Biochemist: Which surface does this minibinder cover on its target, a DJ-1 family protein from Spirochaetota?

The target sequence is MKTAVILFENLEEIEAFTQIDLLRRAGIQVDTYGYKNKKLTGSHKIVFESDFVFKKSSDIHPEDYHALILPGGKGVYDLVDEKPVLEVIQNFKFSEKIIFAICAAPLLLDKADVLDSKSYTCYPGTDLKMKNKLKEKSKTVKNGNIITAEGIGSAIEGALLLIEMLLGKNKKEEIAKQIVYY

The starting binder is GLSPLERYEAAKREYLAAVRRRAEHRARAPGLSPEARRRRDSIDRKLLDEMLARLNELAPAVIAYERAQ

Structural biologist: A patch running from target K74, Y77 and D78, across the loop residues Y123, P124 and G125, to L128 and K129. The binder's first helix faces L128 and K129, while its second stretches from Y77 to K137. All structures and effects here are computed, not measured. Each round is compared with the incumbent, the best design so far.

Biochemist: What do the swaps L48M and E66A do in the second helix?

Structural biologist: Together they underperform badly in silico. Binder L48 rests against target Y77 and binder E66 against target K137, but the variant has no reliable placement, so I cannot say which swap is responsible.

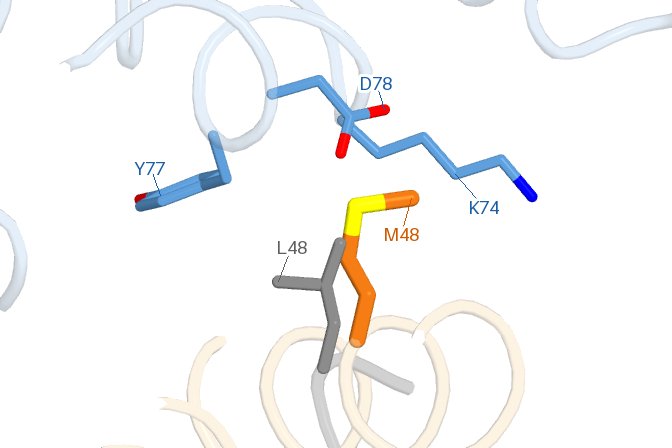
L48M near target K74, Y77 and D78, with the old side chain gray, the new one orange and target residues blue. Here and below, any dashes link polar atoms that lie close in one sampled model; the text counts only contacts that most of the models share.

Biochemist: And V19A with L48R, one in each helix?

Structural biologist: That pair ties with the incumbent in silico and is not kept. Alanine still touches target K129. Arginine leaves target Y77 for a salt bridge with D78, while binder R45 loses its own bridge there and binder R22 gains a hydrogen bond to Y77's backbone. Gains and losses may cancel.

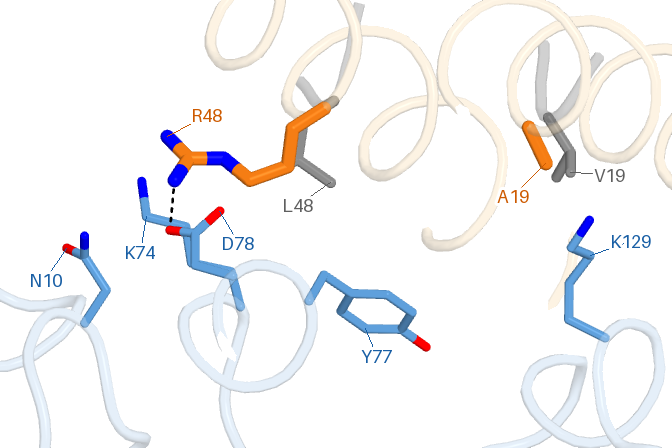
V19A and L48R with target K74, Y77, D78 and K129.

Biochemist: What about E6Q, early in the first helix?

Structural biologist: It performs about the same in silico, so the incumbent stays. Neither side chain makes lasting contact with the target, which probably explains why removing the charge matters little.

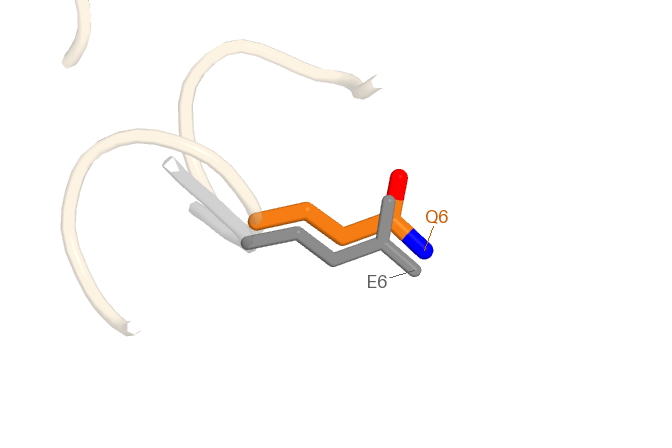
E6Q, with no target residue close enough to draw.

Biochemist: How does L58S fare?

Structural biologist: It underperforms by a wide margin in silico, with no dependable binding mode. Binder L58 only grazes target G125 and L128, so its contacts hardly explain this. Serine is polar and a poorer helix former, and might weaken the binder's own structure.

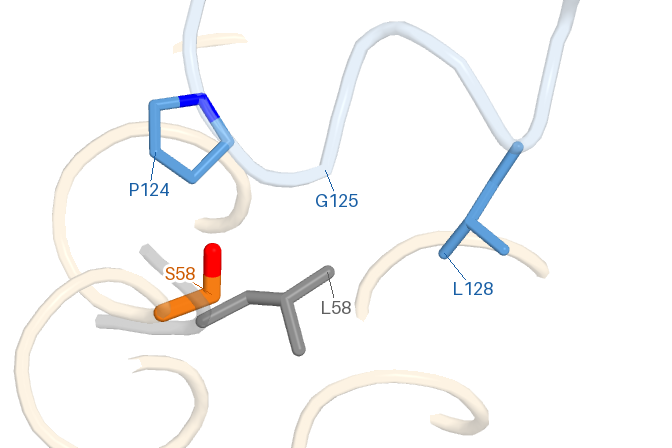
L58S laid onto the earlier design's pose, near target P124, G125 and L128.

Biochemist: And L55W, a helical turn earlier?

Structural biologist: In silico it underperforms severely. Binder L55 lies against target Y123 and G125, where glycine lets a side chain approach the backbone closely. Tryptophan may be too large for that fit, though the variant's position is too uncertain to confirm a clash.

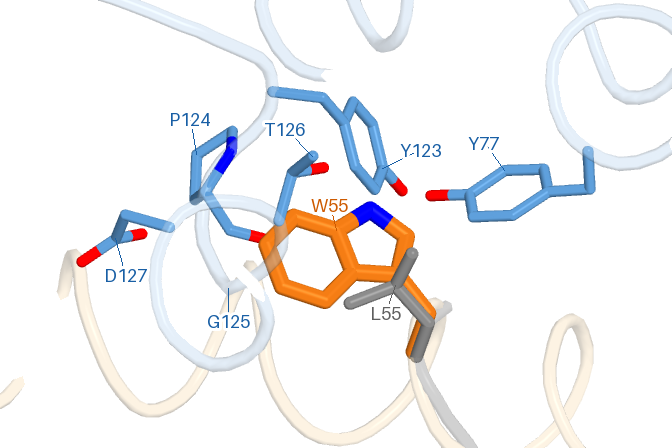
L55W laid onto the earlier design's pose, near target Y77, Y123 and G125.

Biochemist: What happens with L48F plus N56L?

Structural biologist: The combination heavily underperforms in silico, and no convincing complex emerges. Phenylalanine enlarges the side chain facing target Y77, and leucine cannot reproduce the hydrogen bond from binder N56 to target Y123. Either could be costly.

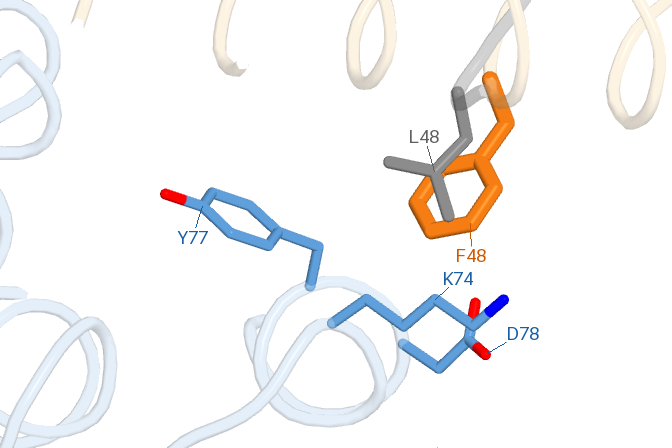
L48F near target K74, Y77 and D78.

Biochemist: How about V19D with A53R?

Structural biologist: This pair outperforms in silico and becomes the incumbent. Valine only leans on target K129, whereas aspartate keeps that contact and adds a salt bridge. Position 53 has no persistent target contact before or after. The charge pairing is the likelier reason, but neither swap is tested alone.

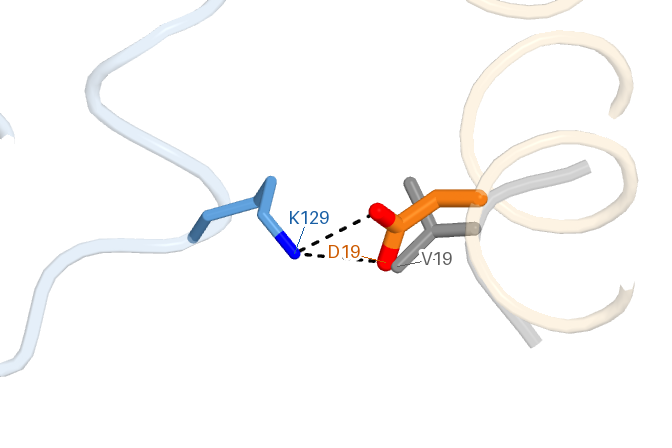
V19D beside target K129.

Biochemist: What comes of R45K and L55F?

Structural biologist: They underperform in silico. Lysine does not maintain arginine's salt bridge to target D78. Phenylalanine keeps target Y123 and G125 and adds T126, and binder L58 and E66 gain contacts. However, binder N56 loses its hydrogen bond, L48 leaves target Y77 and A59 leaves target P124. The ring may displace the helix, though the lost bridge could matter too.

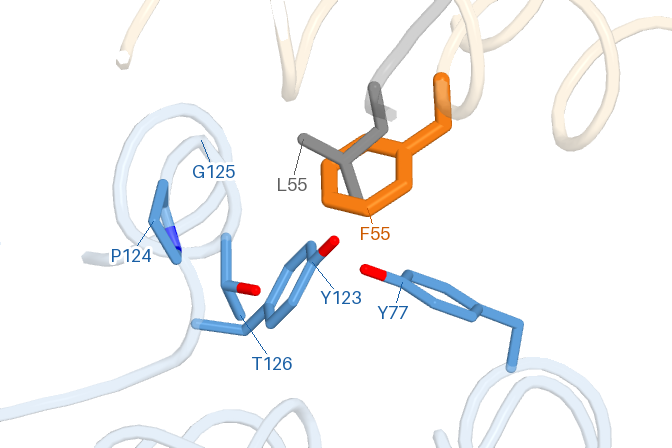
L55F among target Y77, Y123, P124, G125 and T126.

Biochemist: And Y15F, in the first helix?

Structural biologist: It outperforms the incumbent in silico and is carried forward. Both rings sit against target L128 and K129, so the contacts offer no clear explanation. Perhaps a ring without a hydroxyl better suits leucine and the hydrocarbon stem of lysine.

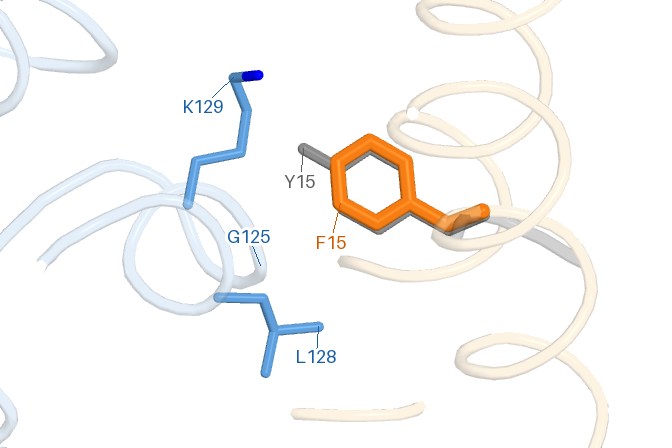
Y15F beside target G125, L128 and K129.

Biochemist: What does D19V do alongside A59Y?

Structural biologist: The two underperform drastically in silico, leaving no trustworthy arrangement. Restoring valine removes the charge that pairs with target K129, while tyrosine puts a large ring where alanine meets target Y123 and P124. Since earlier designs dock with valine, I suspect the tyrosine more.

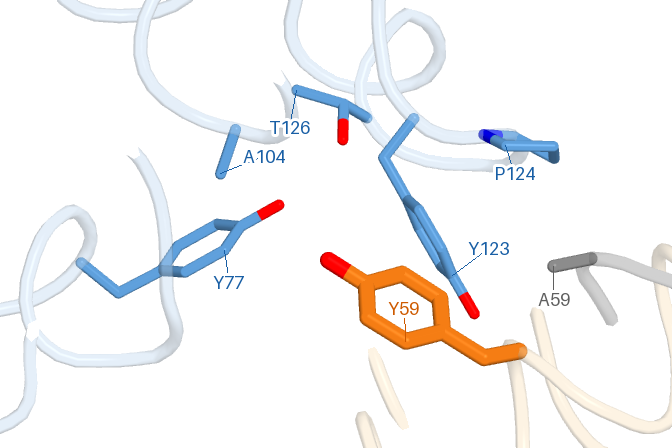
A59Y near target Y77, Y123, P124 and T126.

Biochemist: What about L52A, midway along the second helix?

Structural biologist: It outperforms in silico, giving a new incumbent. Leucine contacts target K74 and Y77, and alanine keeps only K74. Binder L48 also comes off Y77, and binder E66 loses a salt bridge to target K135, but binder D49 gains one to K74. The smaller side chain plausibly makes room for that pairing.

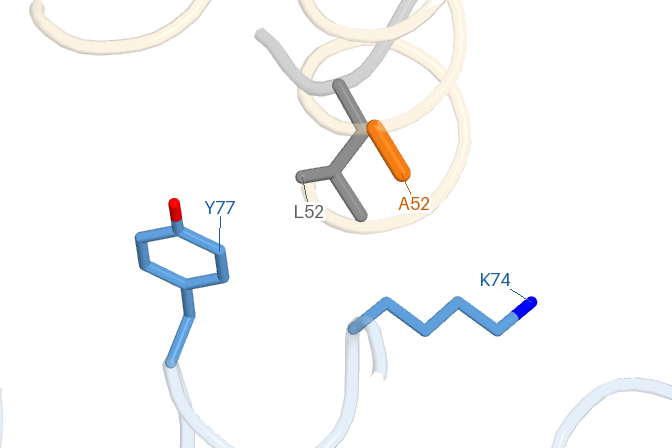
L52A beside target K74 and Y77.

Biochemist: How does D44E compare?

Structural biologist: It underperforms in silico. Binder D44 sits near the like-charged target D78, and glutamate loses that proximity, which ought to help. But binder R45 loses its bridge to D78, and that may outweigh new contacts from binder F15 and R22 to target Y77, and from binder R26 to D78's backbone.

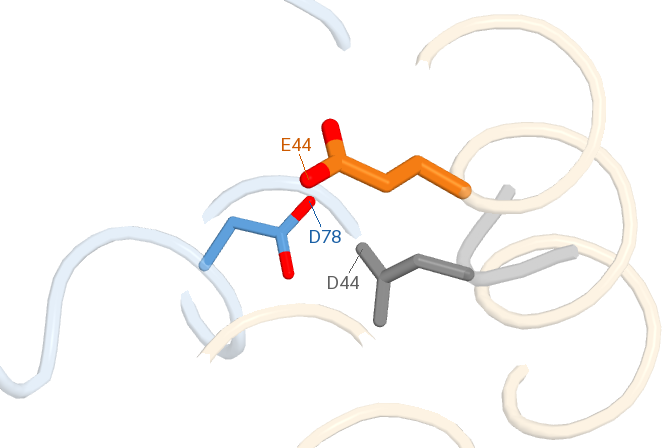
D44E near target D78.

Biochemist: And A59V on its own?

Structural biologist: In silico, that swap underperforms sharply. Valine still touches target Y123 and P124, but binder L58 comes away from target G125 and binder I63 from P124. I infer that even a small branched side chain props the helix off this loop.

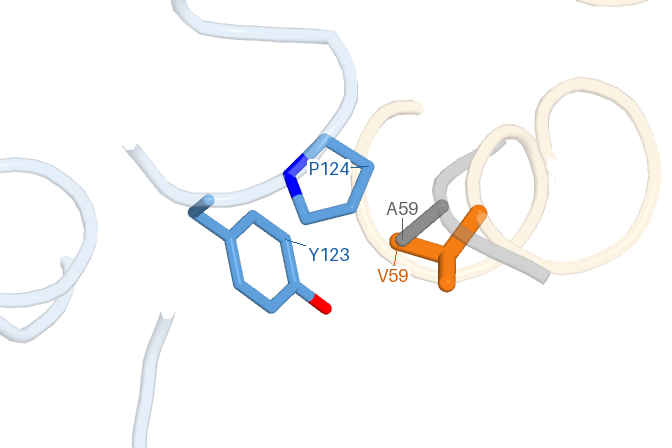
A59V against target Y123 and P124.

Biochemist: What follows from R45G with L48N?

Structural biologist: They underperform the incumbent greatly in silico. Glycine eliminates the R45 bridge to target D78 and may loosen the helix. Asparagine hydrogen-bonds to D78, which leucine only brushes, while binder R26 bridges to D78 and binder R22 settles against target Y77. These gains apparently fail to compensate, though the swaps' effects cannot be separated.

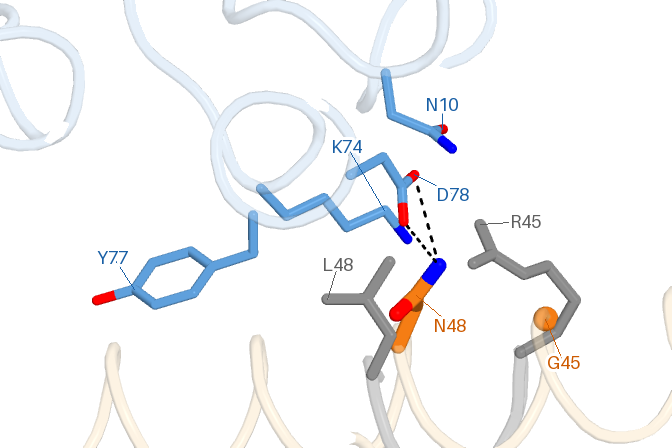
R45G and L48N near target K74, Y77 and D78.

Biochemist: How does V62F do, toward the end of the second helix?

Structural biologist: It underperforms in silico. Phenylalanine contacts target P124 just as valine does, but neighboring binder I63 loses its hold on that proline. The ring seems to disturb the fit without finding a new partner.

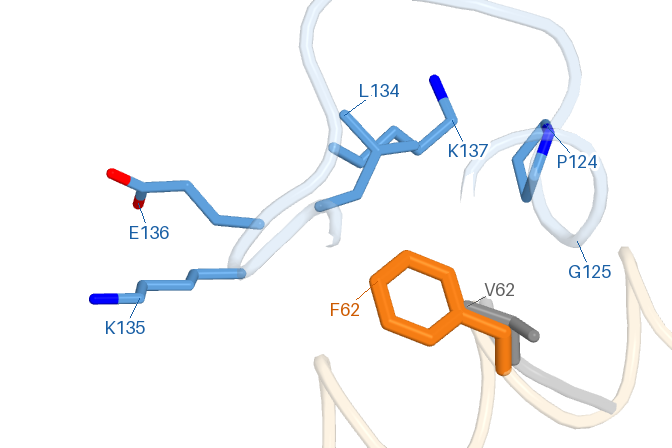
V62F near target P124, G125, L134 and K137.

Biochemist: And I63W, next door?

Structural biologist: This swap underperforms in silico as well. Tryptophan retains isoleucine's contact with target P124, reaches K137 and hydrogen-bonds to E150, while binder E66 loses contact with K137. That trade does not clearly explain the result, but extra contacts evidently need not improve a design.

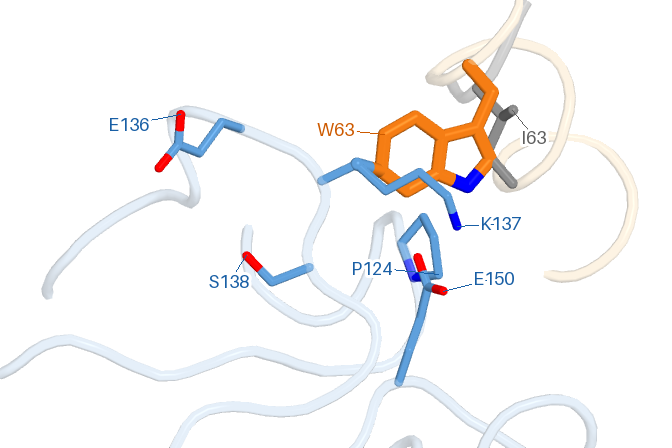
I63W near target P124, K137 and E150.

Biochemist: What about R22N with A59L?

Structural biologist: The pair underperforms by a long way in silico, and the binder docks differently. Binder R22 hydrogen-bonds to target Y77's backbone and bridges to D78, and the shorter, neutral asparagine does neither. Position 59 moves from target Y123 and P124 to K133 and L134. Crowding would fit the A59V result, but losing arginine may contribute.

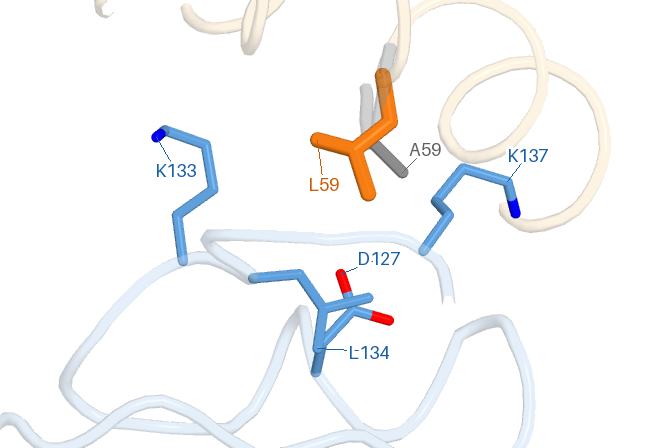
A59L with the old binder laid onto the new pose, near target D127, K133, L134 and K137.

Biochemist: Which design comes out best overall?

Structural biologist: The one carrying Y15F, V19D, L52A and A53R. It far outperforms the starting binder in silico, and its interface is predicted with confidence.

Its sequence is GLSPLERYEAAKREFLAADRRRAEHRARAPGLSPEARRRRDSIDRKLLDEMARRLNELAPAVIAYERAQ

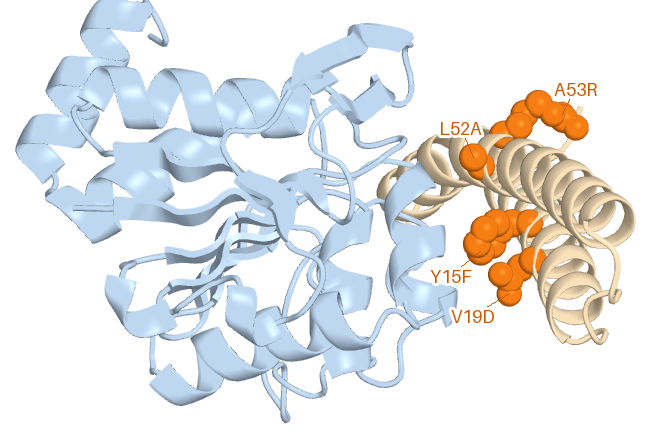
The final complex, with the target pale blue, the binder pale orange and side chains that differ from the start as orange spheres.

Biochemist: So what does this target want from a binder?

Structural biologist: The predictions favor a close, mostly nonpolar fit along the target's Y123 to G125 loop. On the binder, that means alanine at 59, moderate aliphatic side chains at 55, 58, 62 and 63, and probably asparagine at 56 for its hydrogen bond to Y123. Phenylalanine at binder position 15 suits target L128 and K129, and alanine at 52 suits target K74.

Around that core, the models favor complementary charges: binder D19 with target K129, binder D49 with target K74, and binder R22 and R45 with target D78, although these pairings are not tested in isolation. They argue against anything larger than alanine at 59, aromatic rings at 55, 62 or 63, serine at 58, and changes that cost R45 its salt bridge without supplying another arginine nearby.